# Designing a nanobody against ThiS

The target is the sulfur carrier protein ThiS from a Bacteroidales bacterium.

Target sequence: MKIKVNNREKIMPENISITELVKLLNYSDTVGIALALEQEVVPKSDWDKTFLKDGANITIIQATCGG

Starting nanobody, numbered sequentially along the chain: QVQLQESGGGLVQAGGSLRLSCAASGSSLSNYAAGWYRQAPGKEREFVAGIDGGGSTAYADSVKGRFTISRDNAKNTVYLQMNSLKPEDTAVYYCAVTRLVRGLDLLELLVRMKYWGQGTQVTVSS

A model of the two together, with the target as the first chain:
Amino acid sequence: MKIKVNNREKIMPENISITELVKLLNYSDTVGIALALEQEVVPKSDWDKTFLKDGANITIIQATCGG
Amino acid sequence: QVQLQESGGGLVQAGGSLRLSCAASGSSLSNYAAGWYRQAPGKEREFVAGIDGGGSTAYADSVKGRFTISRDNAKNTVYLQMNSLKPEDTAVYYCAVTRLVRGLDLLELLVRMKYWGQGTQVTVSS
């Protein structure tokens, strides 16, 4: 399955969830992570039940909020 | 429609400083969140820093303490002050903006940027 993550094409297993994607991308924890699928924010509570299709466009960031 | 133009990039020695500017036209940035992103050859585009309309900021861990995002709404411009530069900071830097949405926090806005600049090259030599 070909997907795009942060403007770069990646090959991933078929039918993975967003939770599985985040693990495969080596995010060690999810603190400060936000993710959008096709320009739509996907809240963390939905990651386990959101499955990716070929050609999916993912944006993901991890950040520390400053003030 | 918002149009963005980055400037201030260039060649700098490690340990040096640069200030990037992102001038906006077509709309006032006062109702937008703004961010800086960078991409080096062969790598993913990486979030660097973001700022919302209320002045709250967020930074990637790799730049925290070295980079500062700011905005000047009167000049319709977003800035990135980059200090203590390292060779690893070498990339094309892009600014991006998206309209503020009630109910979305800064990180959620930063993953859905709508308008992008063309980029400015920053090269940090050892």

All effects described here come from scoring the interfaces of computationally predicted structures, so neither the structures nor the outcomes are measured.

## CDR3 and the target's strands

Trial 1 introduces p.Leu107Ile and p.Lys114Asp, and predicted binding is stronger than for the starting nanobody. In the binder's CDR3 loop, Leu107 meets only target Gly32, whereas Ile107 also reaches Ala34, Ile61 and Ala63. Its branched hydrocarbon plausibly suits this nonpolar patch. Binder Asp114 just brushes target Gln39, where lysine has no lasting contact, and the backbone of binder Met113 gains a hydrogen bond to that glutamine. Either mutation could be responsible, and both enter the running best.

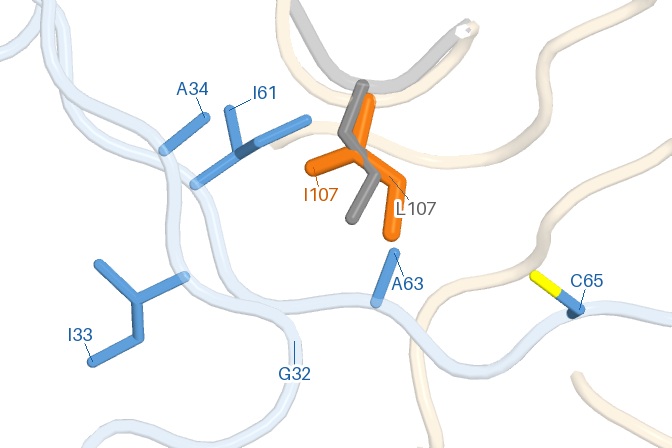
The p.Leu107Ile site, with the old side chain in gray, the new one in orange and target residues, including Gly32, Ala34, Ile61 and Ala63, in blue. The close-ups each come from a single predicted structure, whose polar contacts are dashed; some don't hold up in repeat predictions, and the text doesn't count them.

Trial 2, p.Leu110Phe with p.Val111Gln, is strongly disfavored by the calculation. In the running best, Leu110 rests on target Ile61, and Val111 lies across target Ala34 to Ala36 and Thr59 to Ile61. The variant cannot be placed reliably, so we can only suspect that a bulky ring or a polar amide fits this surface poorly.

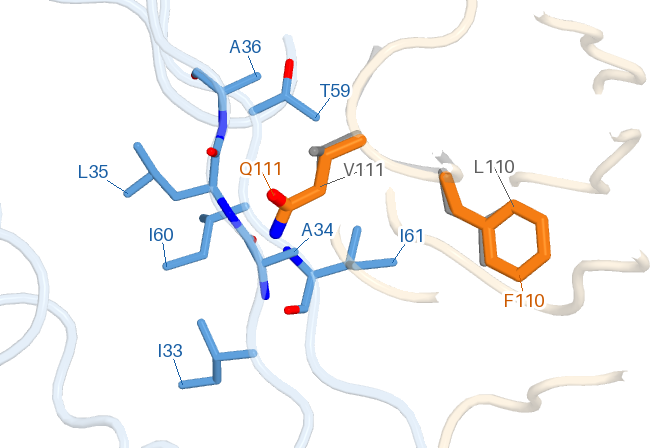
The p.Leu110Phe and p.Val111Gln variant overlaid on the earlier pose, by target Ala34 to Ala36 and Thr59 to Ile61.

With p.Arg112Asn and p.Met113Asn in trial 3, predicted binding is much weaker. Binder position 112 trades contact with target Val41 for a hydrogen bond to the backbone of target Gln39, while position 113 loses its own bond to that residue. Farther away, the binder's framework loosens its hold on target Asn7. The new bond apparently cannot offset these losses.

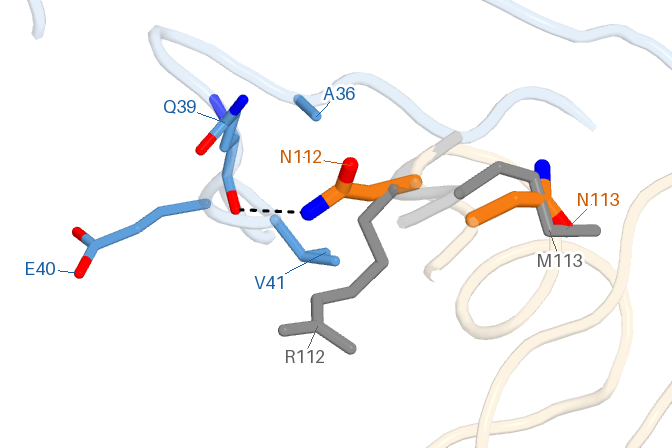
Mutations p.Arg112Asn and p.Met113Asn beside target Gln39, Glu40 and Val41.

## CDR2 and the target's C-terminal tail

Trial 4 combines p.Tyr59His and p.Met113Asp, which are predicted to weaken binding greatly. In the running best, these binder residues hydrogen-bond through their backbones, Tyr59 in CDR2 to target Thr64 and Met113 to target Gln39, and Tyr59 also leans on target Gly66. No dependable pose emerges for the variant, leaving the cause open.

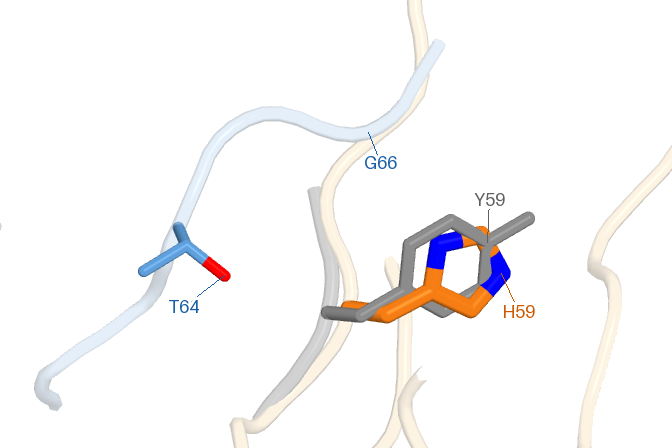
The p.Tyr59His site near target Thr64 and Gly66, with the variant superimposed on the earlier pose.

In trial 5, p.Gly53Ser with p.Thr57Phe is superior by the score. Binder position 53 makes no persistent contact either way. Phe57 keeps threonine's backbone hydrogen bond to target Gly66 and adds packing against Gly66 and Gly67. Glycines leave their backbone exposed, offering a likely resting place for a flat ring. Binder Ala58 and Ile107 also pick up target Cys65, although Tyr59 lets go of Gly66. Both mutations are carried forward.

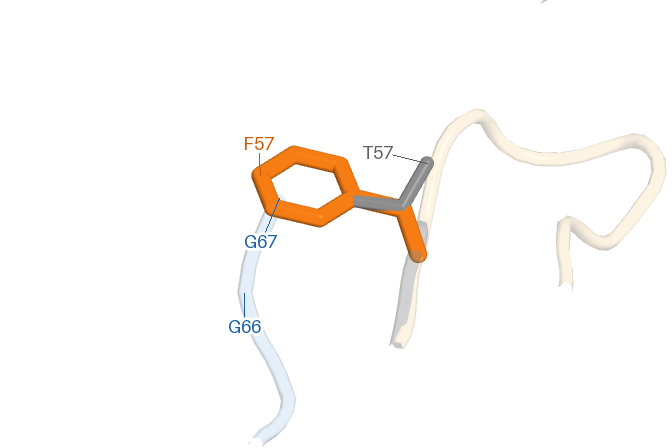
Mutation p.Thr57Phe next to target Gly66 and Gly67.

Trial 6 brings p.Phe57Trp and p.Asp105Ser, and the calculation favors them. Binder Trp57 retains the backbone bond and extends its packing over target Thr64 to Gly67, while position 105 has no regular contact before or after. Binder Ile107 exchanges target Ala63 for Ile33, and Ala58 eases off target Cys65. The broader ring is the likelier explanation, though it is not tested alone. This design becomes the running best.

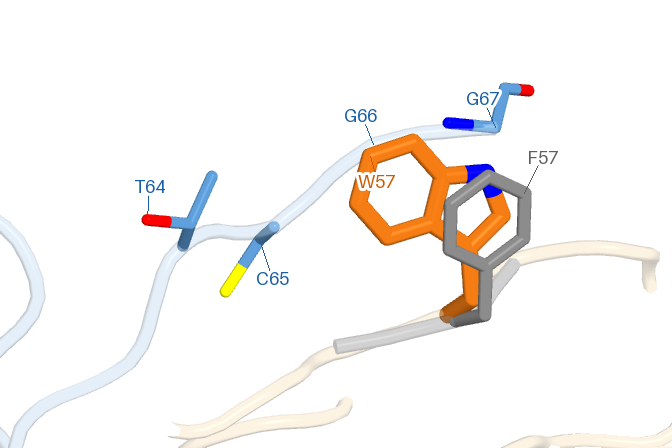
Mutation p.Phe57Trp alongside target Thr64, Cys65, Gly66 and Gly67.

## The nonpolar patch around target Ala34 and Ile61

Trial 7, p.Ser56Thr with p.Leu110Pro, is far inferior by the score. Binder Ser56 only skims the target's terminal glycines, while Leu110 covers target Ile61. Proline restricts the backbone and cannot donate a hydrogen bond, so it may distort CDR3, but the modelled pose is too uncertain to tell.

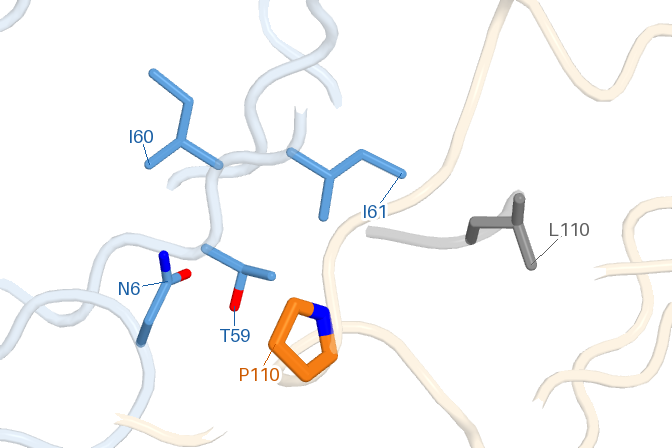
The p.Leu110Pro variant laid over the earlier pose, near target Asn6 and Thr59 to Ile61.

Predicted binding is much weaker in trial 8, which pairs p.Ile107Val with p.Met113Asn. Binder Ile107 spans target Gly32, Ile33, Ala34, Ile61 and Cys65, but the shorter valine keeps only Ala34. Binder Asn113 again lacks the backbone bond to target Gln39. Either loss could matter.

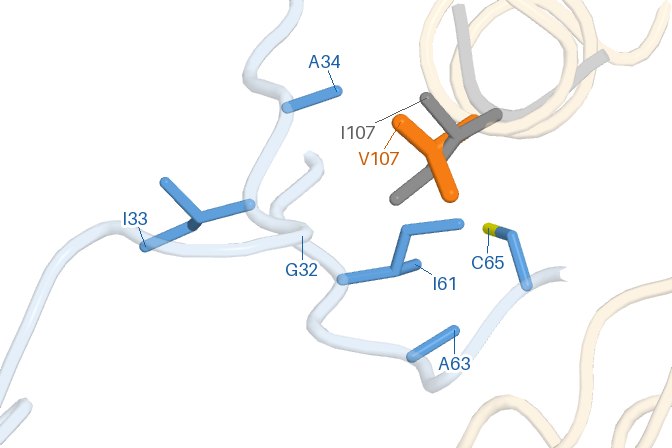
Mutation p.Ile107Val facing target Gly32 to Ala34, Ile61, Ala63 and Cys65.

In trial 9, the calculation strongly disfavors p.Tyr59Val with p.Leu104Gly. Binder Val59 preserves the backbone pairing with target Thr64, but Trp57 no longer packs there and Ile107 loses target Cys65. Glycine at binder position 104 gives up leucine's contact with target Val41. Trimming both side chains may leave the loops less well supported.

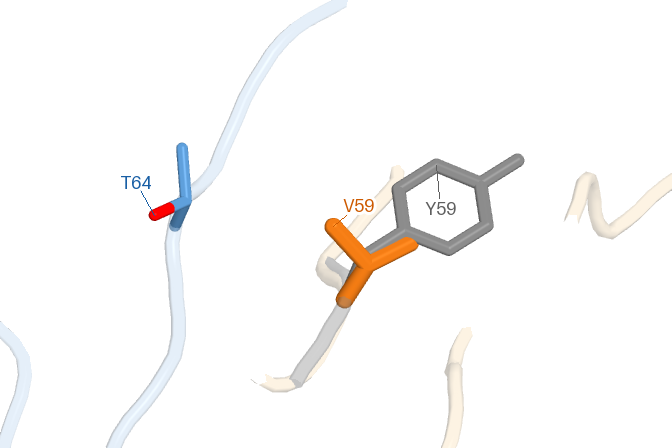
Mutation p.Tyr59Val opposite target Thr64.

Trial 10 makes p.Ser53Gly and p.Val111Ala, and predicted binding is essentially unchanged. Binder position 53 still has no stable contact. Ala111 touches only target Ala34, giving up valine's reach across both strands, so the contacts do not explain the tie. A small nonpolar residue seems acceptable here, but the running best keeps Ser53 and Val111.

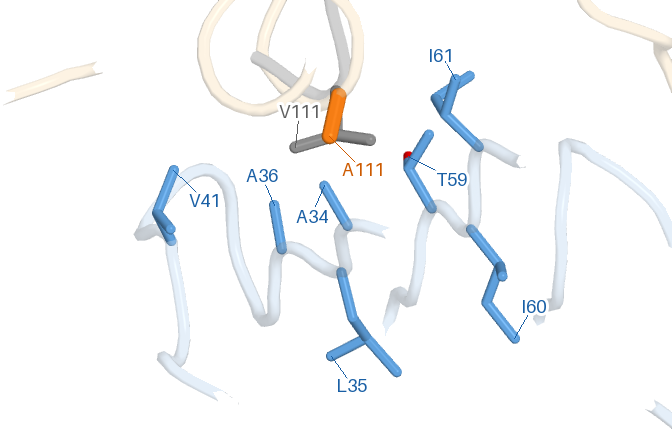
Mutation p.Val111Ala over target Ala34 to Ala36, Val41 and Thr59 to Ile61.

The p.Ile107Phe and p.Leu110Ile pair of trial 11 is inferior by the score. Binder Phe107 holds target Gly32 to Ala34 and Cys65 but misses Ile61. Binder Ile110 still meets that isoleucine, while neighboring Val111 loses target Ile60. Both replacements are hydrophobic, which suggests that shape matters as well as greasiness.

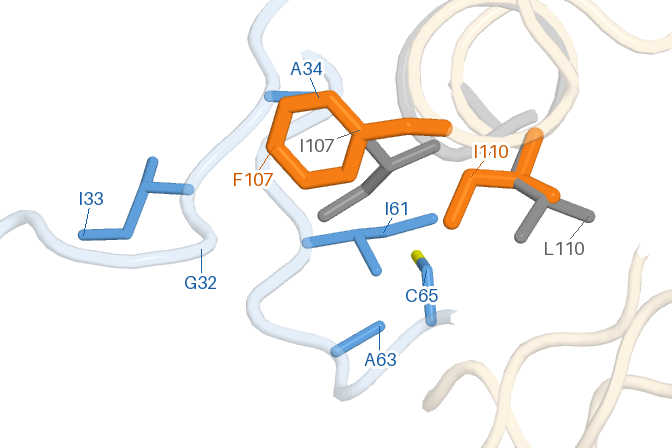
Mutations p.Ile107Phe and p.Leu110Ile near target Gly32 to Ala34, Ile61 and Cys65.

## Where the strands meet the tail

Trial 12 tests p.Trp57Ser and p.Leu110Tyr, and they are predicted to weaken binding substantially. Binder Ser57 keeps the backbone bond to target Gly66 but none of tryptophan's packing. Tyr110 still contacts target Ile61, while binder Ile107 shifts from target Ile33 and Cys65 toward Ala63. Uncovering the tail probably contributes, and the tyrosine may too.

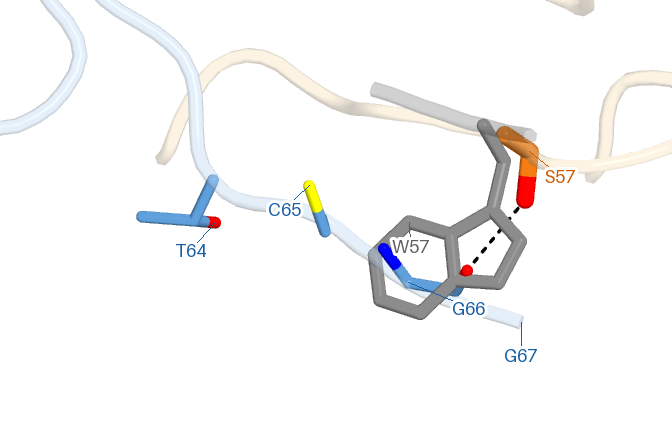
Mutation p.Trp57Ser beside the target segment from Thr64 to Gly67.

For p.Gly55Tyr with p.Val111Leu, in trial 13, predicted binding is far weaker. Binder Tyr55 merely grazes the target's tail, as glycine does. Leu111 gains target Val41 and drops Ile60. In the binder's framework, Gln39, Gly42 and Glu44 lose their hydrogen bonds to target Asn7, Arg8 and Asn6, respectively, with Glu44 switching to Asn7. The larger leucine may nudge the target out of position, though the tyrosine cannot be ruled out.

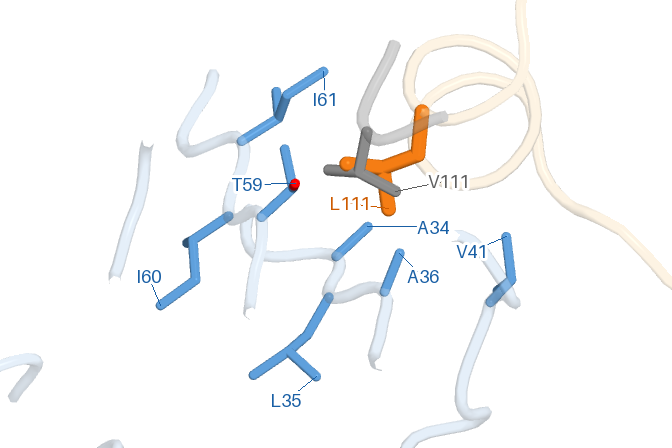
Mutation p.Val111Leu among target Ala34 to Ala36, Val41 and Thr59 to Ile61.

Trial 14, p.Trp57Val with p.Val111Asp, is heavily disfavored by the calculation. It removes the binder's ring from the target's tail and puts a charge at the position facing target Ala34 and Ile61. Burying a carboxylate without a partner is generally costly, but with no trustworthy pose, that explanation remains a guess.

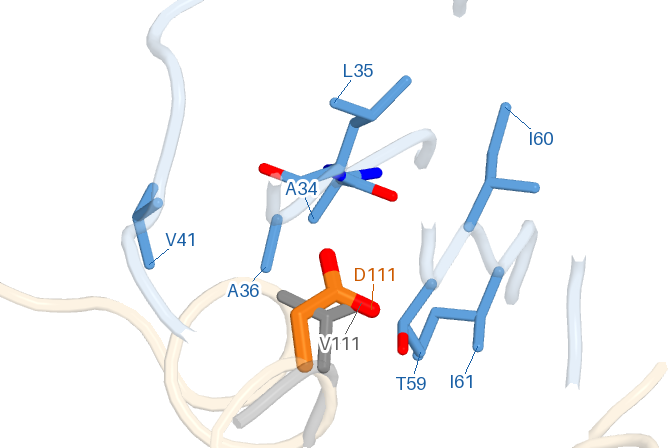
The p.Val111Asp variant overlaid on the earlier pose, facing target Ala34 to Ala36 and Thr59 to Ile61.

In trial 15, p.Tyr59Ile and p.Leu110Tyr prove greatly inferior by the score. Binder Ile59 still pairs with the backbone of target Thr64, and Tyr110 still touches target Ile61. The neighbors change, however. Binder Trp57 loses its packing on Thr64, as it does with Val59, and Ile107 shifts as in trial 12. Positions 59 and 110 may therefore help arrange the side chains around them.

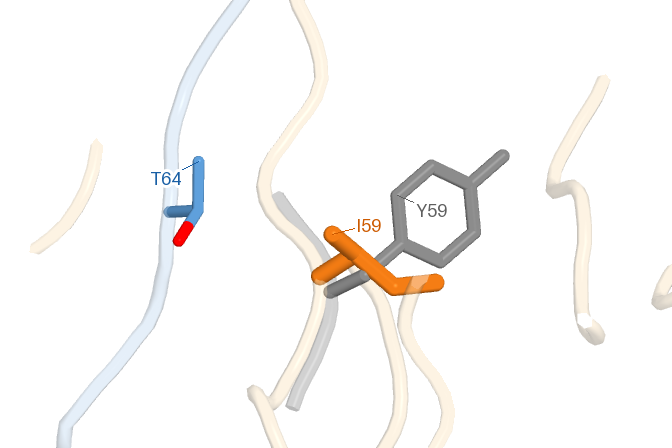
Mutation p.Tyr59Ile across from target Thr64.

Trial 16 restores two starting residues through p.Trp57Thr and p.Ile107Leu, and predicted binding falls sharply. Binder Thr57 offers only the backbone bond to target Gly66, and Leu107 keeps just target Gly32 and Cys65. Because binder Ser53, Ser105 and Asp114 remain, this suggests that positions 57 and 107 together supply much of the earlier gain.

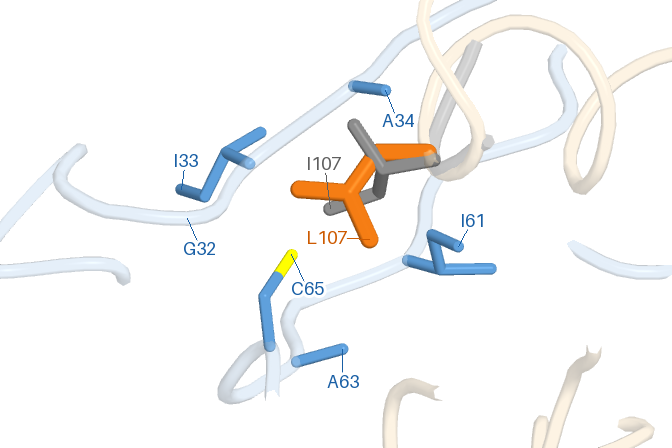
Mutation p.Ile107Leu by target Gly32 to Ala34, Ile61, Ala63 and Cys65.

## The flanks of CDR2 and CDR3

The mutations of trial 17, p.Leu110Met and p.Met113Ser, are predicted to weaken binding by a wide margin. Binder Met110 hardly reaches target Ile61, Ser113 loses the bond to target Gln39, and framework Glu44 loses its bond to target Asn6. Since Met113 bonds through its backbone, its side chain may serve to hold the loop in shape.

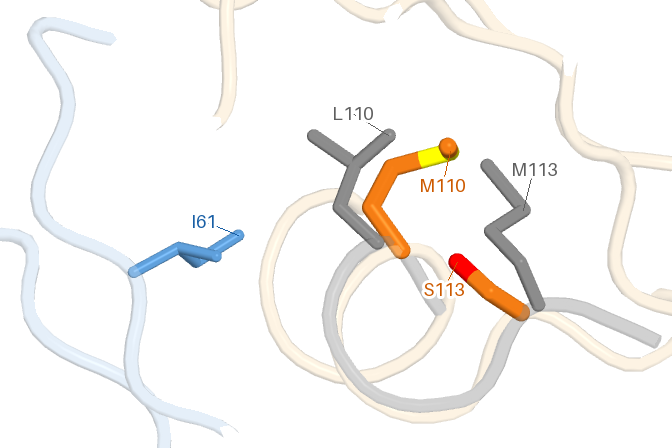
Mutations p.Leu110Met and p.Met113Ser, shown with target Ile61.

Trial 18 joins p.Ala58Arg to p.Ile107Val and is strongly disfavored by the calculation. Binder Arg58 packs against target Ala63 and Gly66, where alanine has only glancing contact with the tail. Binder Trp57 loses target Thor64 and moves its backbone bond from Gly66 to Gly67, suggesting that the tail has slipped. Binder Val107 again touches only target Ala34.

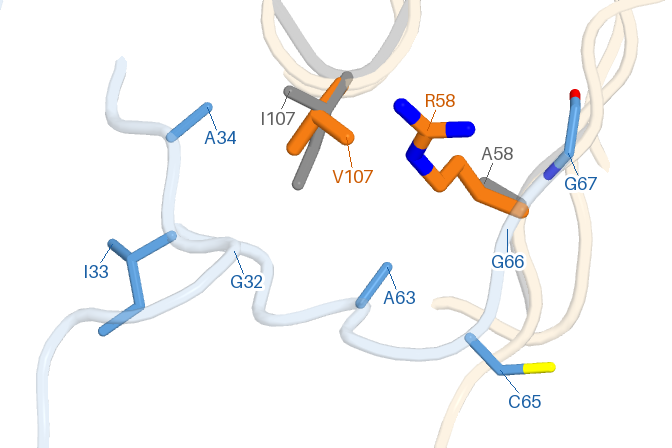
Mutations p.Ala58Arg and p.Ile107Val near target Ala34, Ala63 and Cys65 to Gly67.

With p.Gly55Leu and p.Ile107Thr, trial 19 is about level by the score, and neither mutation is kept. Binder Leu55 skims the target's terminal glycines just as Gly55 does, and Thr107 makes only faint contact with isoleucine's patch. The contacts do not account for this tie, which cautions against blaming the Val107 results on lost packing alone.

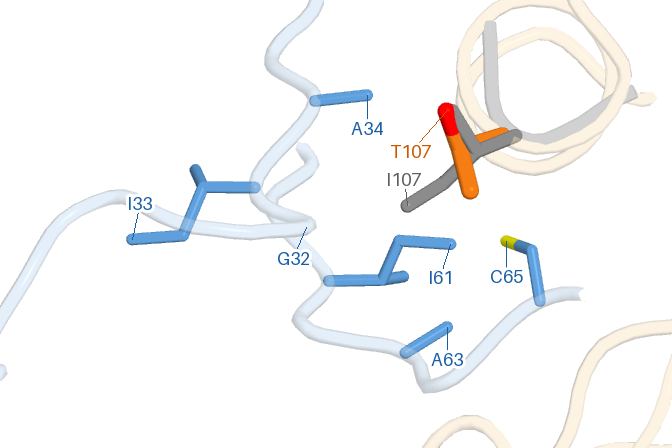
Mutation p.Ile107Thr near target Gly32, Ala34, Ile61, Ala63 and Cys65.

## What ThiS wants from a binder

The best design overall comes from trial 6 and carries p.Gly53Ser, p.Thr57Trp, p.Asp105Ser, p.Leu107Ile and p.Lys114Asp. Its interface is confidently modelled, and its predicted binding is far stronger than the starting nanobody's.

Final sequence: QVQLQESGGGLVQAGGSLRLSCAASGSSLSNYAAGWYRQAPGKEREFVAGIDSGGSWAYADSVKGRFTISRDNAKNTVYLQMNSLKPEDTAVYYCAVTRLVRGLSLIELLVRMDYWGQGTQVTVSS

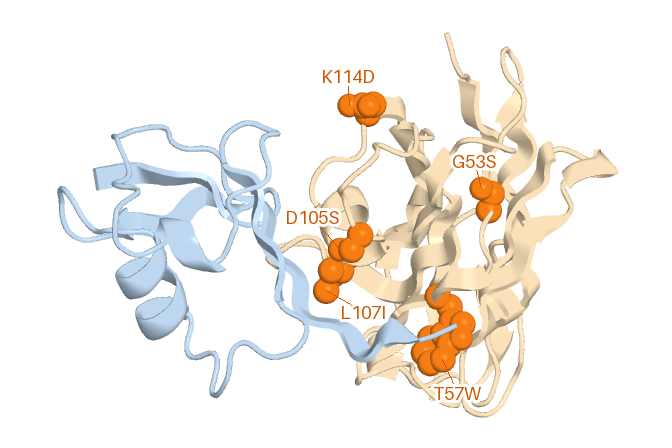
The whole final complex, with the target in pale blue, the binder in pale orange and side chains that differ from the start as orange spheres.

Along the target's tail, the predictions favor a broad aromatic ring at binder position 57, preferably tryptophan, with backbone bonds from Trp57 to target Gly66 and from Tyr59 to target Thr64. On the patch around target Ala34 and Ile61, they favor aliphatic side chains: the binder's Ile107, Leu110 and a compact Val111. Variants with Thr107 or Ala111 hold level, so more contact does not always mean stronger predicted binding.

Around these sites, the modelled interface has binder Leu104, Glu108 and Arg112 against target Val41, and the Met113 backbone bonded to target Gln39. The binder's unchanged framework adds Phe47 on target Ile61 and Ala63, hydrogen bonds to target Asn6 through Arg8, and a salt bridge from Glu44 to target Lys10.

The calculations disfavor variants that shrink binder Trp57, put arginine at 58, place a larger or charged residue at 111, or replace Tyr59, Leu110 or Met113. Every trial changes two residues, so these preferences are inferred from pairs and are firmest where the pattern repeats.